The target is the PTS EIIA type-2 domain-containing protein from Listeria grayi.

Target sequence: MENKKWLKAYFNQPLQTKKEMYEFIANYGENDQLSHENINRALRERELASNLQIAPHVVLPHFESLALTESSVLIIHLQEEISCWDQTAADIKLVIAILLKTNESLEIKKRNRVIYQKLSR

Starting nanobody: EVQLQASGGGFVQPGGSLRLSCAASGATGDIFLMGWFRQAPGKEREFVSAIKMGGGGRHYYADSVKGRFTISRDNSKNTVYLQMNSLRAEDTATYYCAWSRIPGRPTEMSYWGQGTQVTVSS

Co-folded model of the target and the binder:
């Protein structure tokens, strides 16, 4: 398995709320052209538009922007479950965050699909 | 395991310049942030500057050093540099290289190297 700098795994993370999780993701993705606040807002807006839960205890926040420096997948295993993510998603233990730079969409979508399949087992 | 090697400290006259280096070795793929803190005798350790090694490459500076200090990185060597210009007596301190695995505030680092002394005096 090659060293994949676009895939980062974080284990036993003490993030206890959705707000803390979105801060974590935004801190990862921000750069000089893409502010932490813009990422945080987009994550919240995406959540309002669609259900993020892809399996029991698993949510998949997704952020897409041409301004990202590079595409990344963050695999975030929580120390303790986030008890209430939203009205329909509870007891979240694993967060898979997709940060997608827009001009790489097709290749990255194929790569992310393979990763998602391996992690959902 | 990550190990840090810092260098470049020394004596310099007010108005002078120094360049600090910090090279990381070992499990460097875990590094998200690298940066510099300093501590003068009798004072609390304070944040100086940080740079993202992962993600976007953003730079961070304490207000007291903005415009005088420049942080940079060499990704191929997992090394950060702090170019310190227009040095003042109040910049005298032990400077510590630090790193964090976790995306978070640049003022909060998990791991610390050995300090290097910077003395600004006539």
């Amino acid at each position: 398995m090659e060293n994949k700098k676009w895939l980062k795994a974080y284990f036993n993370q003490p993030l206890q709320t959705k707000k803390e999780m979105y801060e974590f993701i935004a801190n990862y993705g921000e750069n000089d052209q893409l502010s932490h606040e813009n990422i945080n807002r987009a994550l919240r807006e995406r959540e309002l538009a669609s259900n993020l839960q892809i399996a029991p205890h698993v949510v998949l926040p997704h952020f897409e922007s041409l301004a990202l420096t590079e595409s990344s997948v963050l695999i975030i295993h929580l120390q303790e479950e986030i008890s209430c993510w939203d009205q329909t998603a509870a007891d979240i233990k694993l967060v898979i965050a997709i940060l997608l730079k827009t001009n790489e969409s097709l290749e990255i979508k194929k790569r992310n699909r393979v990763i998602y399949q391996k992690l959902s087992r | 395991e990550v190990q840090l090697q810092a260098s470049g400290g020394g004596f310099v006259q007010p108005g002078g310049s120094l360049r600090l280096s910090c090279a990381a070795s070992g499990a460097t793929g875990d590094i998200f942030l690298m940066g510099w803190f300093r501590q003068a005798p009798g004072k609390e350790r304070e944040f100086v500057s940080a740079i993202k090694m992962g993600g976007g490459g953003r730079h961070y500076y304490a207000d007291s050093v903005k415009g005088r200090f420049t942080i940079s990185r060499d990704n191929s060597k997992n090394t950060v540099y702090l170019q310190m210009n227009s040095l003042r007596a109040e910049d005298t301190a032990t400077y510590y290289c630090a790193w964090s695995r976790i995306p978070g505030r640049p003022t909060e680092m998990s791991y610390w190297g050995q300090g290097t002394q910077v003395t600004v005096s006539s």

Every structure and binding effect described here is a computer prediction, not a measurement.

## Trial 1

Problem: What do G29S in CDR1 and E108S in CDR3 do to the starting nanobody?

Solution: They are expected to help, and this design becomes the template, the best so far and the base for further mutations. Neither position holds a steady target contact before or after. Elsewhere, binder R58 gains packing against target D32, while binder R105 gains a hydrogen bond to target N27 and a salt bridge with E30, so the benefit may be indirect.

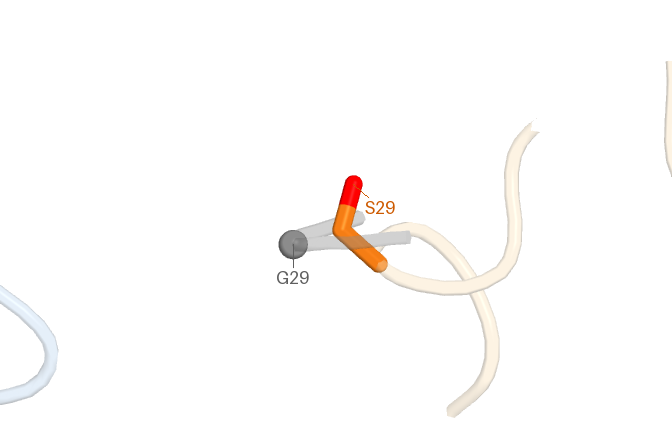
G29S, with the old side chain gray and the new one orange; target residues, blue in close-ups, are too distant to appear. The close-ups each come from a single predicted structure, whose polar contacts are dashed; some don't hold up in repeat predictions, and the text doesn't count them.

## Trial 2

Problem: How do R58L, R101K and R105S fare together?

Solution: The variant is predicted to bind far worse than the template. Binder L58 keeps the arginine's packing, and position 101 still only grazes target Y10. However, both salt bridges to target E30 vanish, S105 makes no steady contact, and binder H59 loses its hydrogen bonds to target D32. These polar losses plausibly matter, but no single mutation can be blamed.

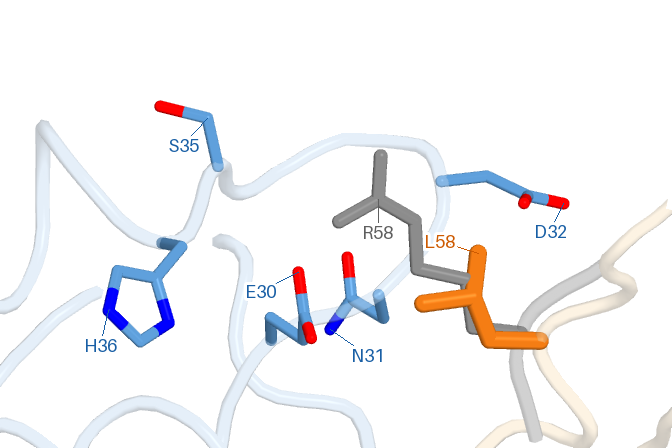
R58L beside target E30, N31 and D32.

## Trial 3

Problem: What happens with R58N alone, in CDR2?

Solution: It greatly underperforms in silico. Arginine lies against the target's E30, N31 and D32 loop and pairs with E30, whereas the shorter, neutral asparagine reaches only N31. Binder H59 also releases target D32, and binder R105 stops packing against target H36, so disturbed neighboring contacts may account for the cost.

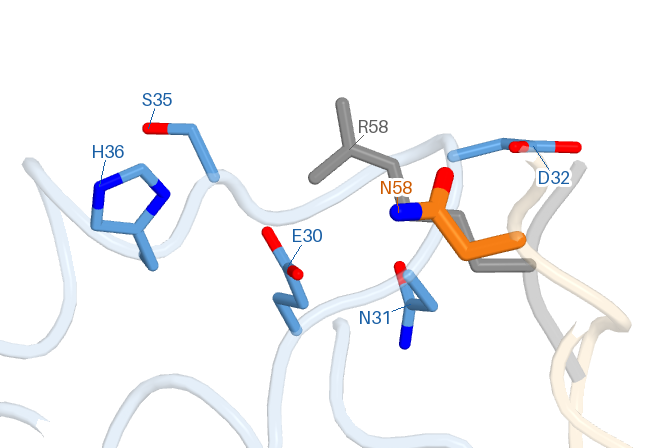
R58N near target E30, N31, D32 and H36.

## Trial 4

Problem: What follows from combining F32L, K52R and G57S?

Solution: These mutations are expected to hurt badly. In the template, binder F32 rests against target Y28, binder K52 hydrogen-bonds to the backbone of target Y28 and E30, and binder G57 skims the E30 loop. The variant cannot be placed reliably. Arginine's broader tip may fit the backbone site poorly, though this trial does not isolate it.

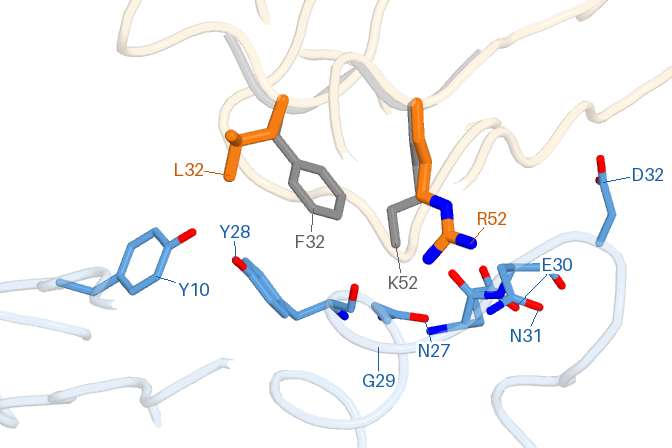
K52R and F32L overlaid on the earlier pose, near target Y28 and E30.

## Trial 5

Problem: How does F32I with G56S compare with the template?

Solution: Predicted binding is far worse. F32I removes the aromatic ring that meets target Y28, and G56S adds a side chain where the binder brushes target T69 and E70. Either could spoil the fit, but no dependable pose emerges to show how.

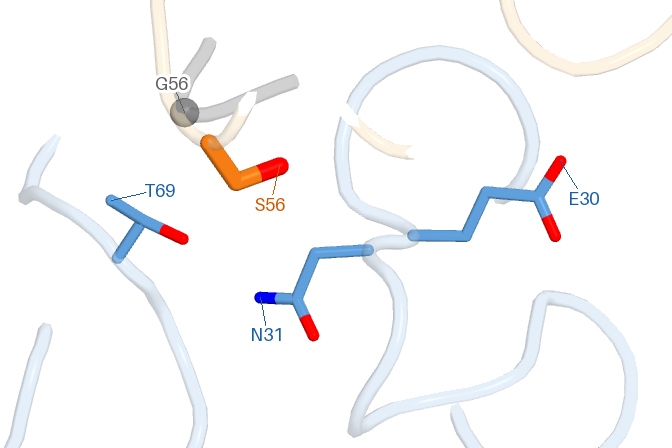
G56S overlaid on the earlier pose, with target E30, N31 and T69.

## Trial 6

Problem: What is the effect of G56K and G57Y in CDR2?

Solution: In silico, the pair underperforms by a wide margin. Both glycines lightly touch target loops, around T69 and N31 respectively, and the variant has no trustworthy pose. Large side chains may crowd these loops or restrict a backbone shape that glycine allows.

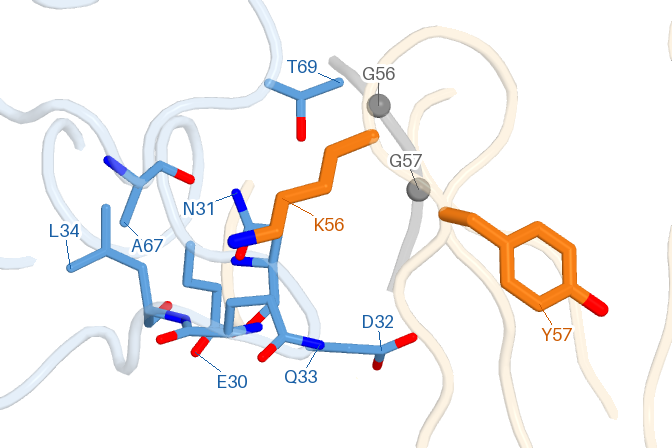
G56K and G57Y on the earlier pose, near target N31, D32 and T69.

## Trial 7

Problem: How does R101Y in CDR3 perform alone?

Solution: It is expected to hurt greatly. Arginine and tyrosine both merely graze target Y10, so local contacts do not explain the drop. Binder R58 and R105 lose packing against target D32 and H36 respectively, suggesting a wider shift.

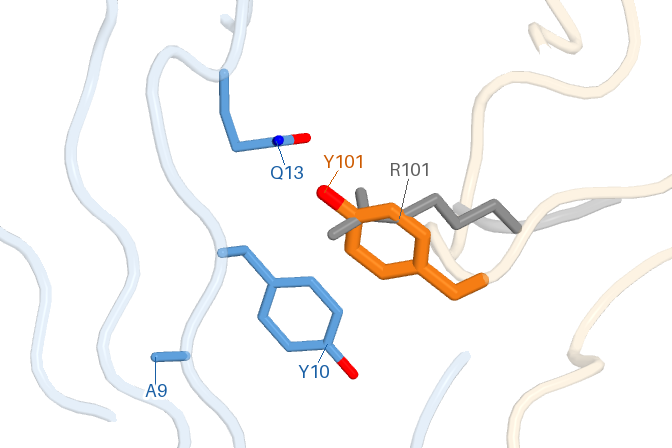
R101Y beside target A9, Y10 and Q13.

## Trial 8

Problem: What do R58N, H59Q and R105N do together?

Solution: This design is predicted to bind much worse. The neutral amides replace both arginines that pair with target E30 and the histidine that bonds to target D32. The new pose is uncertain, and R58N is already costly alone, so the others' share is unknown.

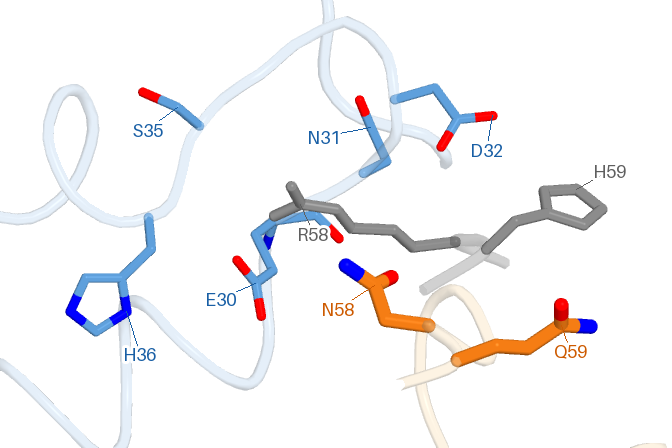
R58N and H59Q with target E30, N31 and D32.

## Trial 9

Problem: Where does R58Y stand against the template?

Solution: It underperforms in silico, though less severely than R58N. Tyrosine preserves packing along target E30, N31 and D32 but cannot form the salt bridge. Once more, binder H59 loses its bonds to target D32 and binder R105 its packing against target H36, which may be the greater cost.

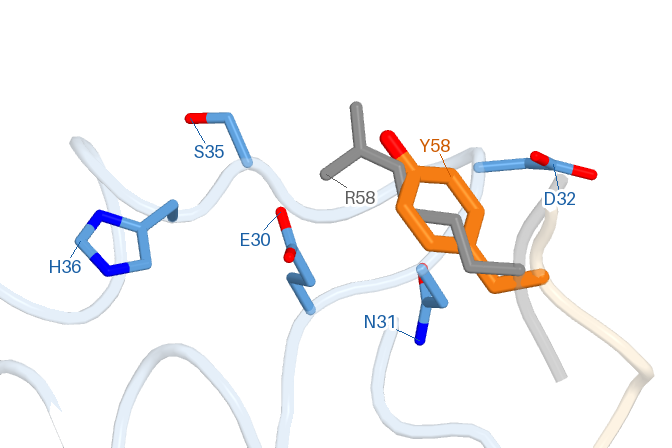
R58Y beside target E30, N31, D32 and H36.

## Trial 10

Problem: What results from K52G, R58G and R105H?

Solution: The combination is expected to hurt severely. It removes the binder lysine that bonds to the target backbone and both arginines that pair with target E30. No reliable pose remains, perhaps because too much polar anchoring goes at once; the individual effects cannot be separated.

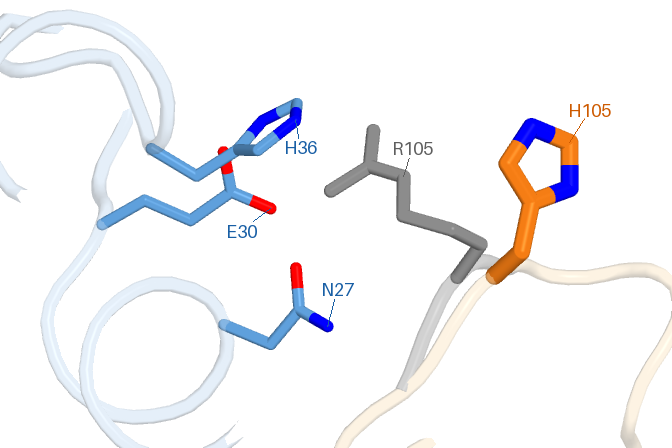
R105H superimposed on the earlier pose, with target N27, E30 and H36.

## Trial 11

Problem: What does R105L do by itself?

Solution: Far worse binding is predicted. Binder R105 hydrogen-bonds to target N27 and H36, lies against H36 and pairs with E30. Leucine offers neither charge nor side-chain hydrogen bonds, and the variant's placement is unresolved. This single mutation points to R105 as an anchor.

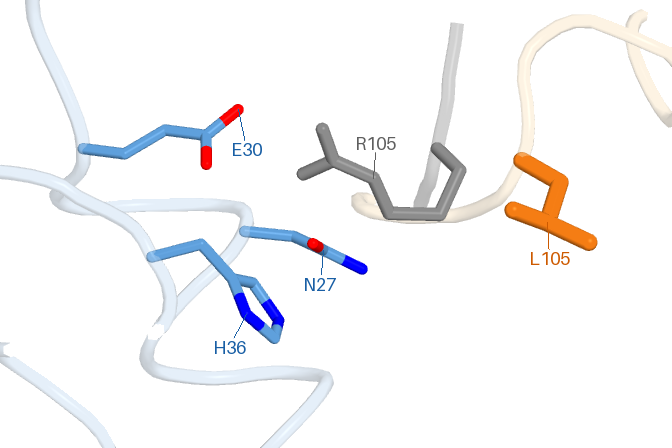
R105L near target N27, E30 and H36.

## Trial 12

Problem: What does R58G do by itself?

Solution: It outperforms the template in silico and is carried forward. Glycine gives up the packing and the salt bridge with target E30, only brushing D32, so direct contacts do not explain the gain. Unlike the leucine, asparagine and tyrosine variants, however, this one keeps binder H59 bonded to target D32. Glycine's flexibility may let CDR2 shed the arginine without disturbing its neighbors.

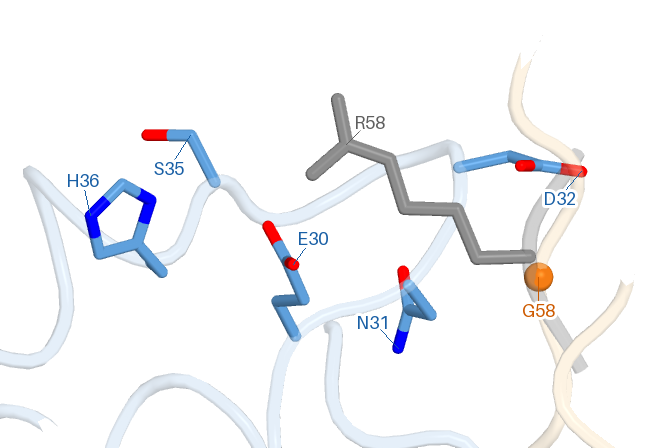
R58G beside target E30, N31 and D32.

## Trial 13

Problem: How does the new template respond to F32D and G54P?

Solution: The pair is expected to hurt substantially. Binder position 32 leaves target Y28 for a salt bridge with K8, plus hydrogen bonding and packing with Y10. Binder P54 meets target Y28, where glycine had no steady contact, and binder K52 and G55 gain contacts with target E30 and E70 respectively. Yet binder R105 loses its bonds to target N27 and E30, which may outweigh those gains.

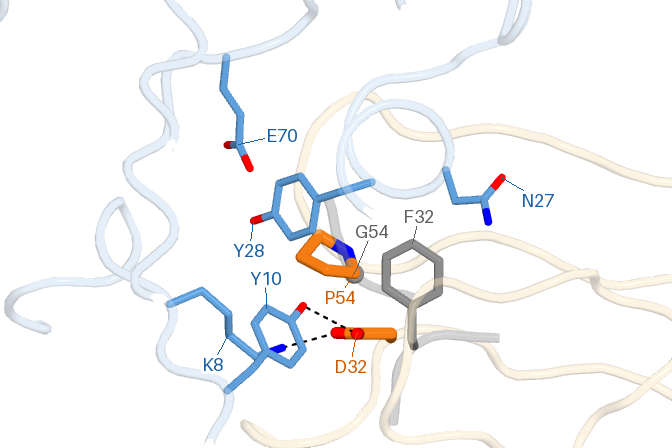
F32D and G54P with target K8, Y10, Y28 and E70.

## Trial 14

Problem: What comes of F32D, L33R and R101Y together?

Solution: The variant is predicted to bind better and becomes the template. Binder D32 now only grazes target Y28, position 33 still lacks steady contact, and position 101 still skims target Y10. Binder K52 loses its bond to the target E30 backbone, while binder D30 gains a salt bridge with target K8, possibly through a shift in CDR1. R101Y is costly alone in an earlier template, so context seems to matter, and no single mutation earns the credit.

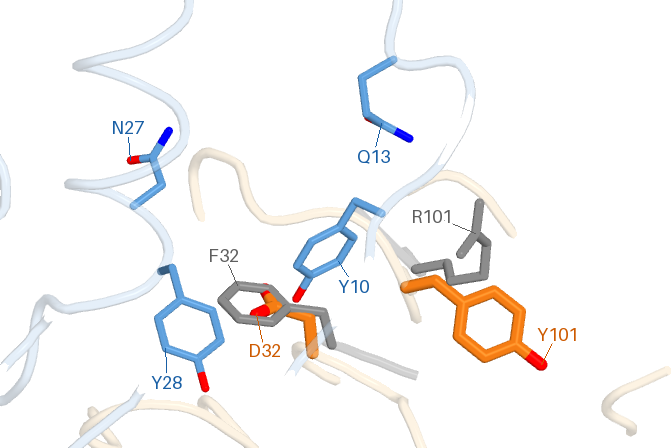
F32D and R101Y near target Y10, Q13 and Y28.

## Trial 15

Problem: How do K52V, G57K and H59S fare in CDR2?

Solution: They underperform heavily in silico. Valine cannot reproduce the lysine's hydrogen bonds to the backbone of target N27 and Y28, serine may fall short of target D32, and binder K57 may crowd that loop. Without a credible pose, these remain inferences.

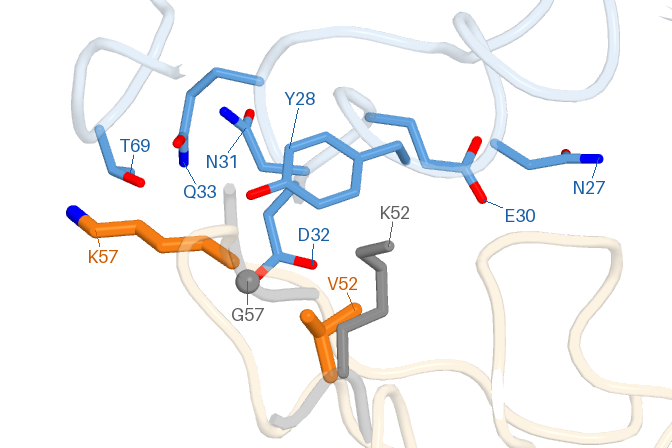
K52V and G57K overlaid on the earlier pose, near target N27, Y28 and D32.

## Trial 16

Problem: What is the effect of G55P with R105Q?

Solution: Worse binding is predicted. Binder Q105 keeps a hydrogen bond to target N27 but loses the E30 salt bridge and the H36 contacts. Binder P55 still brushes target T69 and E70, though no longer Y28. Losing arginine's charge and reach is a likely cause, but proline may contribute.

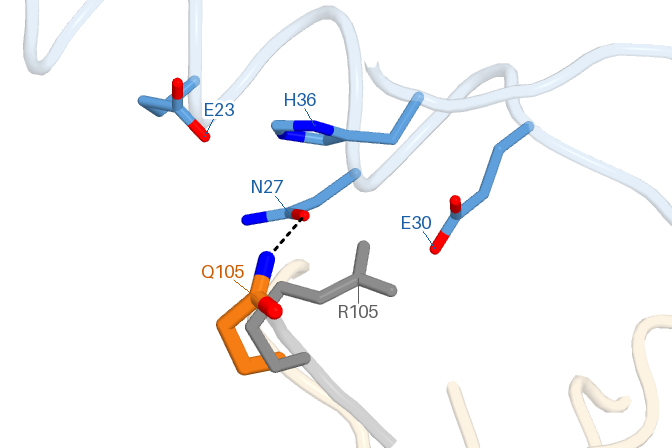
R105Q with target E23, N27, E30 and H36.

## What the predictions favor

The best design comes from trial 14. It carries G29S, F32D, L33R, R58G, R101Y and E108S, and is predicted to bind far better than the start, with a confidently modelled interface.

Final sequence: EVQLQASGGGFVQPGGSLRLSCAASGATSDIDRMGWFRQAPGKEREFVSAIKMGGGGGHYYADSVKGRFTISRDNSKNTVYLQMNSLRAEDTATYYCAWSYIPGRPTSMSYWGQGTQVTVSS

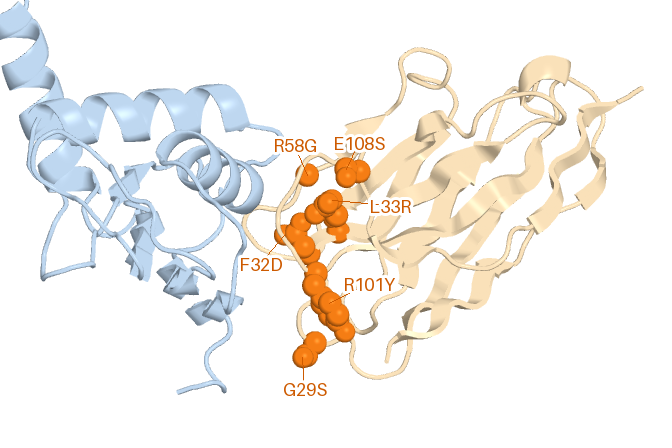
The final complex, with the target pale blue, the binder pale orange and side chains that differ from the start as orange spheres.

The predictions favor a polar grip around the target's acidic loop. Binder position 105 suits arginine, whose long, charged side chain engages target N27, E30 and H36. Binder K52 donates hydrogen bonds to the target backbone at N27 and Y28, while binder H59 and Y60 bond to target D32 and E30 respectively.

Alongside these, the binder's nonpolar I102 and P103 cover the aromatic patch of target Y10, F24 and Y28, and acidic binder D30 pairs with target K8. Like Y60, these binder residues are never mutated, so their roles rest on modelled contacts alone.

Glycine is favored at binder positions 56 to 58, where the G56 backbone bonds to target T69. The predictions argue against replacing R105 and, on the evidence of combined mutations, against replacing K52 or H59, enlarging G56 or G57, or putting proline at 54 or 55. New contacts appear to be a poor trade when they displace the existing anchors.